Nanobody design against serine O-acetyltransferase from Lactobacillaceae

Target sequence: MEPIRIGILNLMQNKIETMHNFQKALDLDNVELTFYYSATRYVDRVLDSEITDNMRPLDLEEIKNLDGFIISGSPVEKLDFPQVSYFDEINDLIDQLNQTDIPQLYVCWGAMAALNRIYNIQKKLLPHKVFGIFQNQILKDSKYLENISDNFPAPHARYAEMDHEEMQNNPHLSIKAISENGLLTLAEAVDKNQTFIFSHLEYQKDGLDKEYRRELASPKAKQPLPALNYYSPLDKKPTFAWKQTQLNFYHNWLQSVSEYKLTTC

Starting nanobody, numbered sequentially rather than by an antibody scheme: QVQLVESGGGLVQPGGSLRLSCVASGFPVDEHTMNWFRQAPGKEREFVAGVANFDDFTYYADSVKGRFTVSRDDAKNTVYLQMNSLKPEDTGVYYCKRAPTVDAPALWGQGTQVTVSS

Predicted structure:
């Protein structure tokens, strides 16, 4: 049986950690992952061999050989879209994916970029970083939430949100889940195989702790706060409350890719 | 002392209406995301409706959308749940919840009973 081929554009700062996160989340038999980095961002730059041995520059000609595509988050939420150096490249990718029927998963900032490009939804900065493990409420049935109970835990780590009225009132979009703090968790296109996940479900147990540590080390950080509801009160160590949510969500998405491949062969 | 107190529950016939109130004390209700949950006997609490603090966005479980309306009265420091076209499956204890923030833990009210029966 031919493998399911998933392309992943990795826009995160911590590229190797992010690659391992997706490898673990998508760890199923007969799945082949190809990782890309922004060609525009890294033109004429020397990259570490660890990156070039495991990832290749984005090449839009390769999309025709893929059964599904994922665009990761990115640490550029505070920038307006035109200020992002690789934004034109991402828009070309989103436009090409929008012309296909392959399943597309857009993660966090990747979801914001795709919603802006395809559906003209505006991005807004939040007054404070949303950072922690939150309970999430299911508003409508979704095949990507099969075997996931209402009030499910998921990590949120972001500075931005999409305009809620534009999301709610767009007839081509369906909001499937909202966090207990009133923020988007999961949305889907009504008539296309496009999934927008605002939670970093791909993070492993220590992902929020590592993000907190990176912000503490940043010279621009203004006393960042640790992730809410994340450290055990007993031993002060990270908890992995979303592990089952991660496994079920990504298995459900992979199932949809498999079903699409079978119906189009 | 911070607290949430629900009221307005009662016995109503199918197709009837009730309006629940959740009065907040010790904090301003408009600075927090506020949610309504319900719990039927022998079942887990389930989400009903909510209102976000930063843009007043309202959101509803599919089972109640179009029949229930959540609103907030900042002057009375109160959140309301208007329940129309009530069905027997809406029966349960209804709880008001303040969502947690970095500065404040989640807060639950004591609940108010709603019974829809002919």
């Amino acid at each position: 049986m031919e493998p399911i081929r998933i392309g992943i554009l990795n826009l995160m700062q911590n590229k190797i950690e992010t690659m391992h996160n997706f490898q673990k989340a998508l760890d199923l038999d007969n799945v082949e992952l190809t990782f890309y980095y922004s060609a525009t961002r890294y033109v004429d730059r020397v990259l570490d061999s660890e990156i070039t041995d495991n990832m290749r520059p984005l090449d839009l000609e390769e999309i025709k050989n893929l059964d599904g595509f994922i665009i990761s988050g990115s640490p550029v939420e505070k920038l307006d879209f035109p200020q992002v150096s690789y934004f034109d490249e991402i828009n070309d990718l989103i436009d090409q994916l929008n012309q296909t029927d392959i399943p597309q998963l857009y993660v966090c900032w990747g979801a914001m970029a795709a919603l802006n490009r395809i559906y003209n939804i505006q991005k807004k900065l939040l007054p404070h970083k949303v950072f922690g493990i939150f309970q999430n409420q299911i508003l409508k049935d979704s095949k990507y939430l099969e075997n996931i109970s209402d009030n499910f835990p998921a990590p949120h780590a972001r500075y931005a949100e999409m305009d809620h009225e534009e999301m709610q009132n767009n007839p081509h979009l369906s909001i499937k889940a909202i966090s207990e703090n009133g923020l988007l968790t999961l949305a889907e296109a009504v008539d296309k195989n496009q999934t927008f996940i605002f939670s970093h479900l791909e993070y492993q147990k220590d992902g929020l702790d590592k993000e907190y540590r990176r912000e503490l080390a940043s010279p621009k950080a203004k006393q960042p706060l640790p992730a809410l509801n994340y450290y055990s009160p007993l031993d002060k160590k990270p908890t992995f409350a979303w592990k089952q949510t991660q496994l079920n969500f990504y298995h459900n998405w992979l199932q949809s890719v498999s079903e699409y491949k079978l119906t189009t062969c | 002392q911070v607290q949430l107190v629900e009221s307005g529950g009662g016995l109503v016939q199918p197709g009837g209406s009730l309006r629940l109130s959740c009065v907040a004390s010790g904090f301003p209700v408009d600075e927090h995301t506020m949610n309504w949950f319900r719990q039927a006997p022998g079942k887990e609490r389930e989400f009903v409706a909510g209102v976000a603090n930063f843009d007043d966005f309202t959101y509803y479980a599919d089972s109640v959308k179009g029949r229930f309306t959540v609103s907030r009265d900042d002057a009375k420091n109160t959140v309301y749940l208007q329940m129309n076209s009530l069905k027997p499956e809406d029966t349960g204890v209804y709880y008001c919840k303040r969502a947690p923030t970095v500065d404040a833990p989640a807060l639950w009210g004591q609940g108010t009973q709603v019974t829809v029966s002919s």

Every structure and outcome described here was predicted by computation, and none was measured.

1. The first variant was A52G+T101P+V102T. In the starting nanobody, Ala52 of CDR2 grazed the target's Gly182, while in CDR3 Thr101 grazed Leu228 and Val102 rested against Leu225. The variant ranked lower than this parent sequence. Gly52 had no steady contact, although Pro101 and Thr102 kept their predecessors' partners and the binder's Phe54 gained target Glu161. A polar threonine may suit a leucine surface less well than valine.

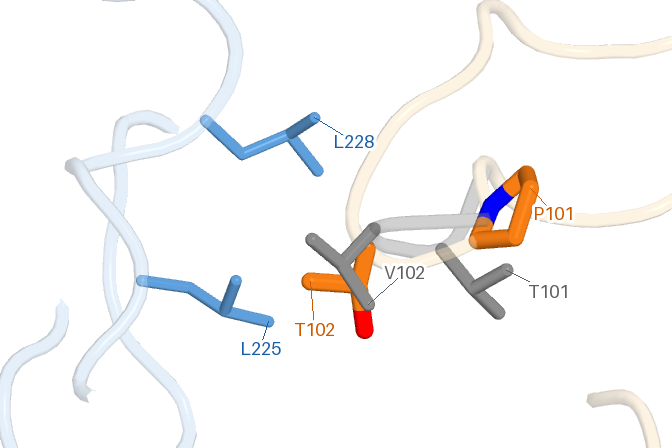
V102T and T101P near Leu225 and Leu228, with old side chains gray, new ones orange and target residues blue. The close-ups each come from a single predicted structure, whose polar contacts are dashed; the discussion ignores those that don't recur across predictions.

2. N35H+Y59F changed Asn35 in CDR1, which hydrogen-bonded to the backbone of target Glu180, and Tyr59 in CDR2, which lay against Leu139, Ile178 and Gly182. By the model, the variant was less likely to bind. Both replacements kept those contacts, and His35 also leaned on Glu180, but the binder's Ala99 lost target Asn181. The bulkier histidine or the missing tyrosine hydroxyl could have been responsible.

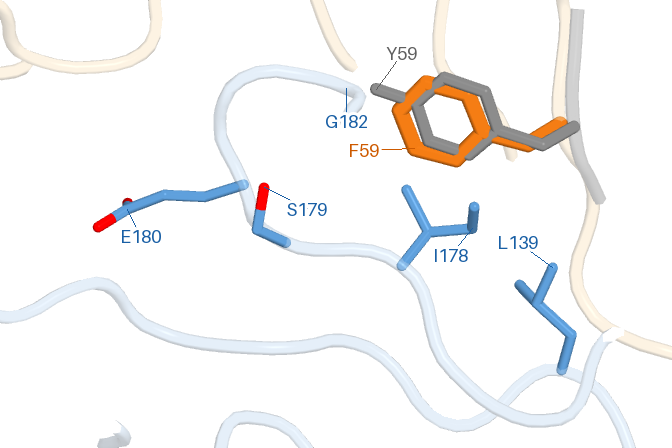
Y59F beside target Leu139, Ile178 and Gly182.

3. F57L+A99G shrank two side chains: Phe57 of CDR2, which sat against target His164 and Gln168, and Ala99 of CDR3, which touched Asn181. The pair was computed to be strongly unfavorable. No reliable complex emerged, so there were no new contacts to inspect. Leucine lacks a flat aromatic face and glycine loosens a loop, and either might have mattered.

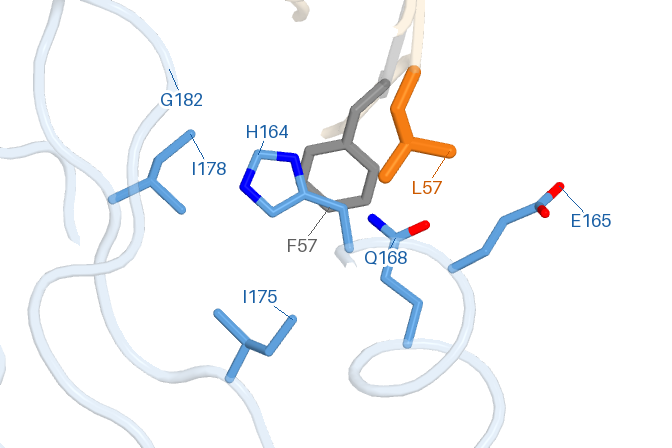
F57L with target His164, Gln168 and Ile178.

4. In T33S+A104G, the outgoing CDR1 threonine touched target Asn181 and hydrogen-bonded to its backbone, while the CDR3 alanine had no steady partner. This variant scored above the parent sequence and replaced it. Ser33 kept both interactions, Gly104 stayed clear of the target, and the binder's Phe57 gained Ile178. The benefit may have come indirectly, through a small adjustment in how the loops sat.

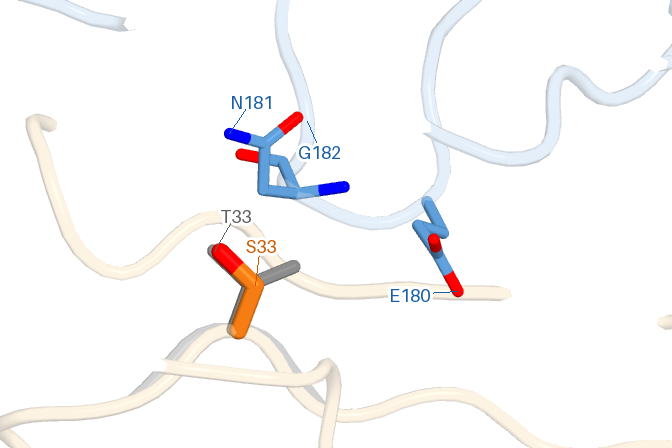
T33S next to target Glu180, Asn181 and Gly182.

5. Next came N35H+F54M+F57Y. Asn35 bonded to the backbone of target Glu180, Phe54 of CDR2 now lay on Lys124, Leu126 and Pro127, and Phe57 covered His164, Gln168 and Ile178. The variant ranked far lower than its parent sequence. The model could not place it with confidence. Flexible methionine may have been a poor substitute for a rigid ring, or the added bulk at 35 or 57 may not have fitted.

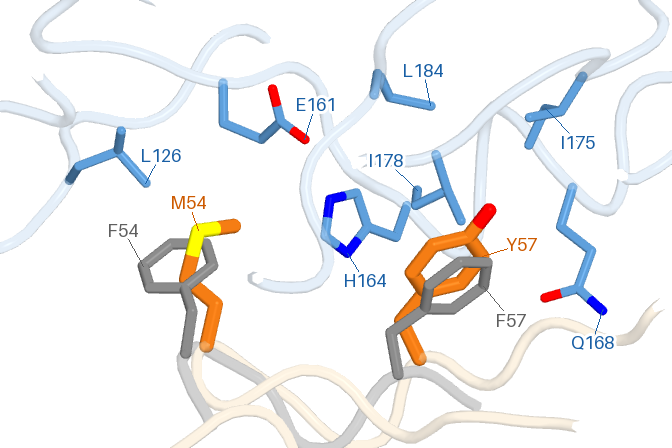
F57Y and F54M among target Leu126, His164, Gln168 and Ile178.

6. S33N+D55I+K97R altered three polar anchors: Ser33's hydrogen bond to target Asn181, the hydrogen bond from CDR2's Asp55 to His164, and the salt bridge from CDR3's Lys97 to Glu180. Binding became much less likely, by the model, and no dependable pose was found. Isoleucine's side chain cannot hydrogen-bond, making it a plausible culprit, although the other swaps were not tested apart from it here.

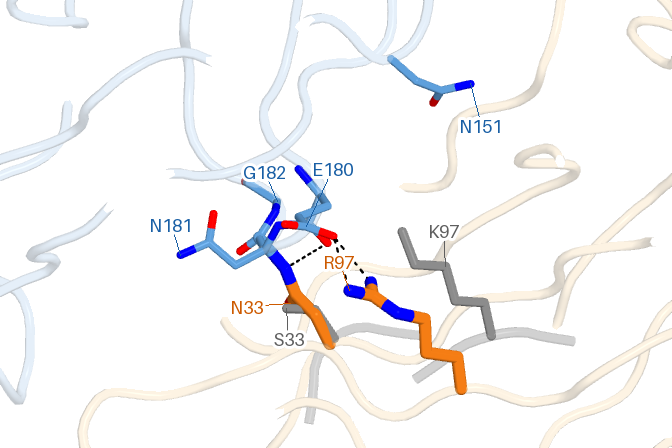
S33N and K97R around target Glu180 and Asn181.

7. D55E+Y59R+P100R replaced Asp55, the partner of target His164, along with Tyr59 on the Leu139 and Ile178 patch and CDR3's Pro100 against Glu180. The result scored far below the parent sequence. Its position on the target was uncertain. Arginine probably suited the hydrophobic patch poorly, and removing proline may have relaxed a useful loop shape.

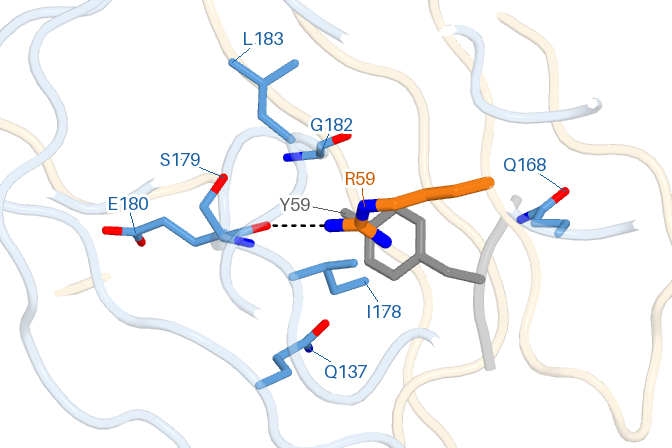
Y59R near target Gln137, Ile178 and Gly182.

8. S33T+F54D+D56S restored threonine beside target Asn181, took Phe54 off Lys124, Leu126 and Pro127, and changed CDR2's Asp56, which had no steady contact. The combination was computed to be highly unfavorable. Thr33 behaved like serine, but neither Asp54 nor Ser56 engaged the target. The binder's Ala52 also lost Gly182, and Asp55 no longer pressed against His164. A small charged group in place of the ring probably unseated part of CDR2.

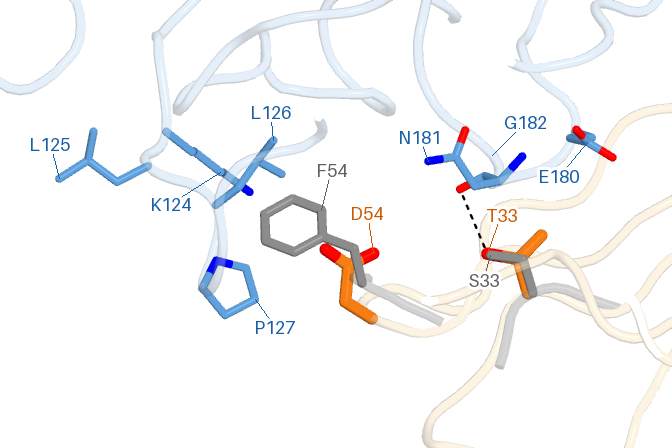
S33T and F54D with target Lys124, Leu126, Pro127 and Asn181.

9. Before N53D+K97Y+V102I, Asn53 of CDR2 only brushed target Asn181, Lys97 paired with Glu180, and Val102 lay loosely by Leu225 and Leu228. The variant ranked lower. Asp53 remained marginal, Ile102 settled onto Leu225, and the binder's Phe54 gained His164. Tyr97 touched and hydrogen-bonded to Glu180, but a neutral hydroxyl may not have made up for the lost charge pairing.

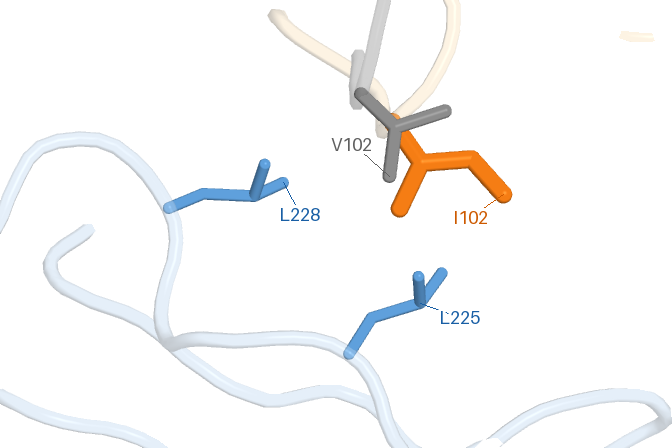
V102I beside target Leu225 and Leu228.

10. S33T+D55G combined the return to threonine at target Asn181 with removal of the side chain that bonded to His164. By the model, this variant was far less likely to bind. Thr33 preserved the Asn181 interactions, whereas Gly55 held nothing steadily. The binder's Thr58 gained a backbone hydrogen bond to target Gln168, apparently too little compensation. Since position 33 kept its contacts, losing Asp55 was the likelier cause.

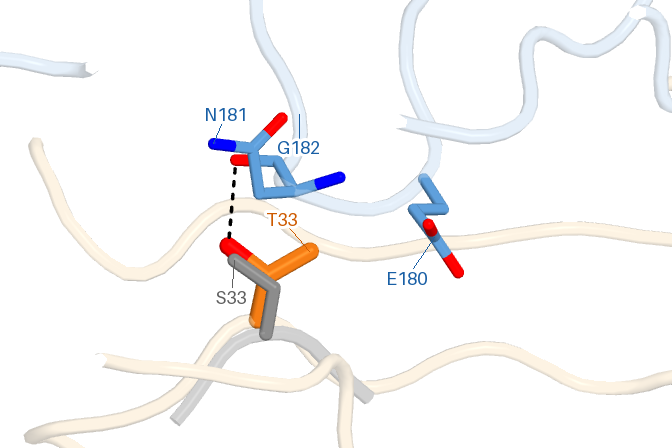
S33T alongside target Glu180, Asn181 and Gly182.

11. All of A52E+D55Y+F57L fell in CDR2, where Ala52 rested on target Gly182, Asp55 bonded to His164, and Phe57 spanned His164, Gln168 and Ile178. The variant scored well below the parent sequence. No trustworthy pose was available to explain why. Glutamate may have been too large for alanine's place, and both of these contacts with His164 were disturbed at once.

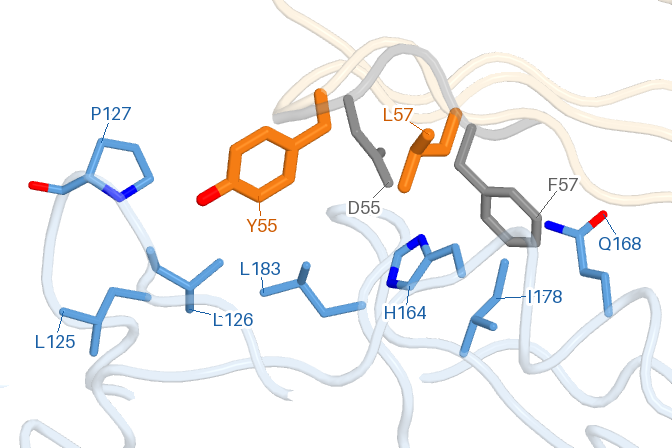
F57L and D55Y near target Leu126, His164, Gln168 and Ile178.

12. F54W+D55E+K97N enlarged the ring lying on target Lys124, Leu126 and Pro127, lengthened the acid at His164, and removed the charge facing Glu180. It ranked much lower, and the model again settled on no clear binding mode. Glutamate retains aspartate's charge but reaches farther, so geometry may have mattered at 55, although the lost salt bridge or larger ring could also explain the drop.

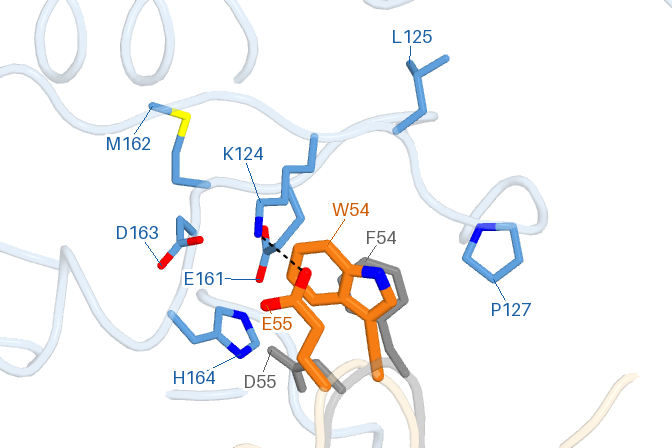
F54W and D55E with target Lys124, Pro127 and His164.

13. D30S+N53W+T101S changed Asp30 of CDR1, which had no steady partner, and Asn53 and Thr101, which skimmed target Asn181 and Leu228 respectively. The swaps were computed to be favorable, and the variant became the parent sequence. Trp53 reached target Pro127 and His128, and the binder's Phe54 picked up His164 and Leu183. Neither serine added a contact, so the large ring covering fresh surface was the most visible explanation, though not a proven one.

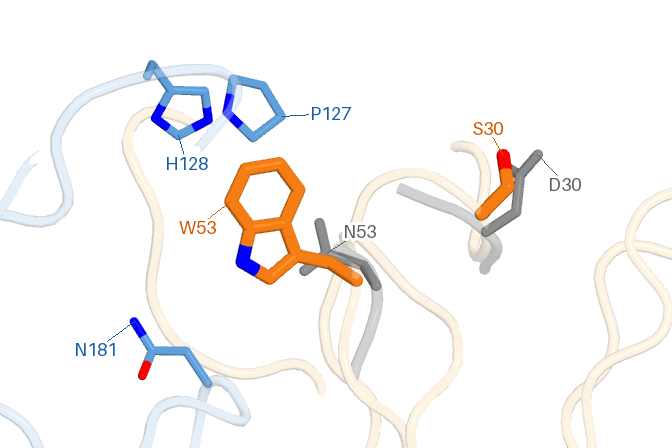
N53W and D30S, shown with target Pro127, His128 and Asn181.

14. S33T+W53Y+V102Y acted on Ser33 at target Asn181, Trp53 on Pro127 and His128, and Val102 on Leu225. The model judged this variant more likely to bind, and it was carried forward as the parent sequence. Tyr102 lay across Leu225 and Leu228 and hydrogen-bonded to the backbone of Pro226. Thr33 kept its hold, while Tyr53 only grazed its partners. The binder also lost a hydrogen bond from Tyr59 to the Gly182 backbone and a contact between Ala99 and Glu180. Tyr102 probably outweighed these losses by supplying both a broad ring and a polar tip, a combination that threonine and isoleucine lacked.

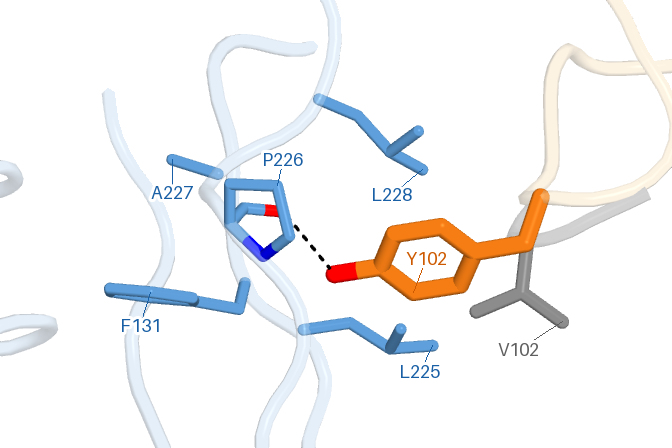
V102Y beside target Leu225, Pro226 and Leu228.

15. In Y53H+Y59F+A99E, the outgoing residues were Tyr53, lightly touching target Pro127 and His128, Tyr59 on Leu139, Ile178 and Gly182, and Ala99 on Asn181. The variant fell far below the parent sequence in the ranking. His53 turned to Asn181, Phe59 lost Gly182, Glu99 met Gln137, and the binder's Asp55 stopped pressing on His164. A larger, negative side chain at 99 may have been unwelcome near the target's acidic Glu180.

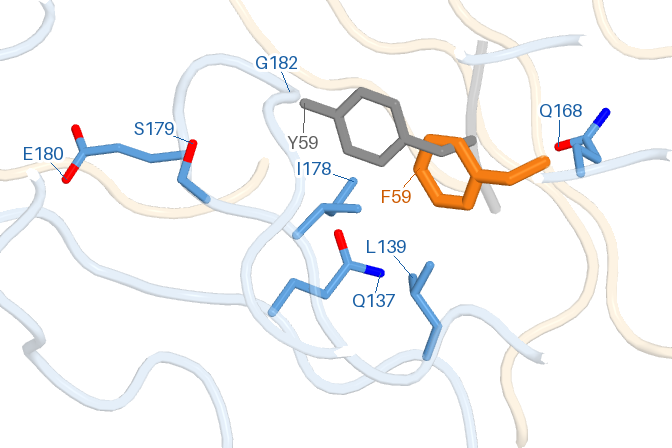
Y59F among target Leu139, Ile178 and Gly182.

16. D55Y+Y59I replaced the aspartate bonded to target His164 and the tyrosine spanning Leu139, Ile178 and Gly182. This was computed to be very unfavorable. Tyr55 lay on Leu126 instead, Ile59 reached only Ile178, and the binder's Phe57 lost Gln168. Thr58 gained a backbone hydrogen bond to target Gln168, and framework Asp62 formed a salt bridge with Lys140. These additions apparently could not offset the missing His164 bond and reduced hydrophobic coverage.

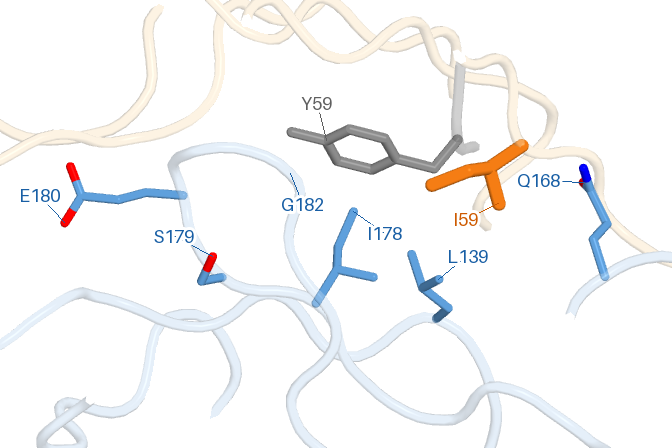
Y59I near target Leu139, Ile178 and Gly182.

17. D55Q+F57N+K97R changed Asp55 at target His164, Phe57 across His164, Gln168 and Ile178, and Lys97 opposite Glu180. The variant scored far below its parent sequence. Arg97 maintained the salt bridge, but Gln55 merely brushed Lys124 and Asn57 retained only His164. The damage therefore seemed to lie mainly in CDR2, where two neutral amides replaced an acid and an aromatic ring.

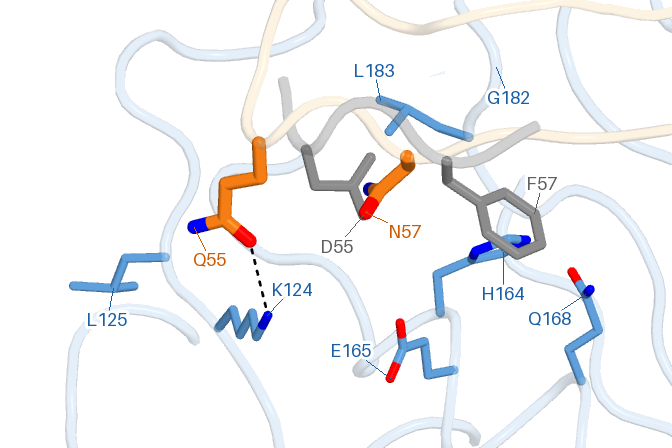
F57N and D55Q with target Lys124, His164 and Gln168.

The best design was variant 14, which ranked far higher than the start and had a confidently predicted interface. It carried D30S+N53Y+T101S+V102Y+A104G, with position 33 back at threonine.

Final sequence: QVQLVESGGGLVQPGGSLRLSCVASGFPVSEHTMNWFRQAPGKEREFVAGVAYFDDFTYYADSVKGRFTVSRDDAKNTVYLQMNSLKPEDTGVYYCKRAPSYDGPALWGQGTQVTVSS

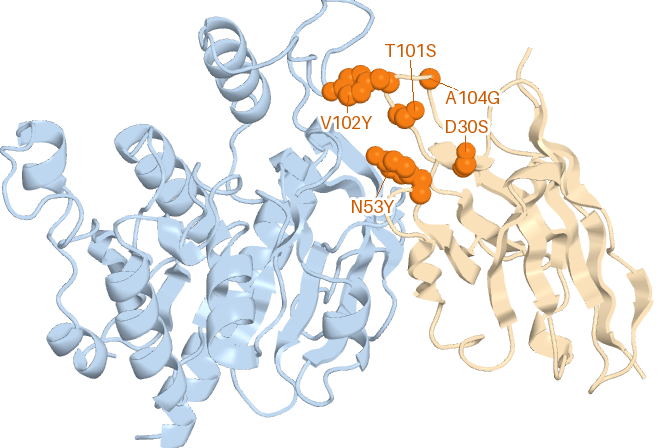
The final complex, with the target pale blue, the binder pale orange and side chains that differ from the start as orange spheres.

The predictions favored a binder that gripped the target's Glu180 and Asn181 with a positive charge at 97, Asn35, a small hydroxyl side chain at 33, and compact Ala99 and Pro100. In CDR2, they favored a short acid at 55 for target His164, phenylalanines at 54 and 57, and Ala52 against Gly182. Tyr59 covered target Leu139 and Ile178, with framework Phe47 alongside on Gln137 and Leu139. The gains came with changes at the edges, notably a large aromatic residue at 53 near target Pro127 and His128, and tyrosine at 102 against Leu225, Pro226 and Leu228.

The swaps to avoid, by these predictions, were those that removed the charge at 97 or disturbed Phe54, Asp55, Phe57 or Tyr59, even conservatively. Every variant that changed one of these ranked lower, although swaps always came in groups, so the share of each remained an inference.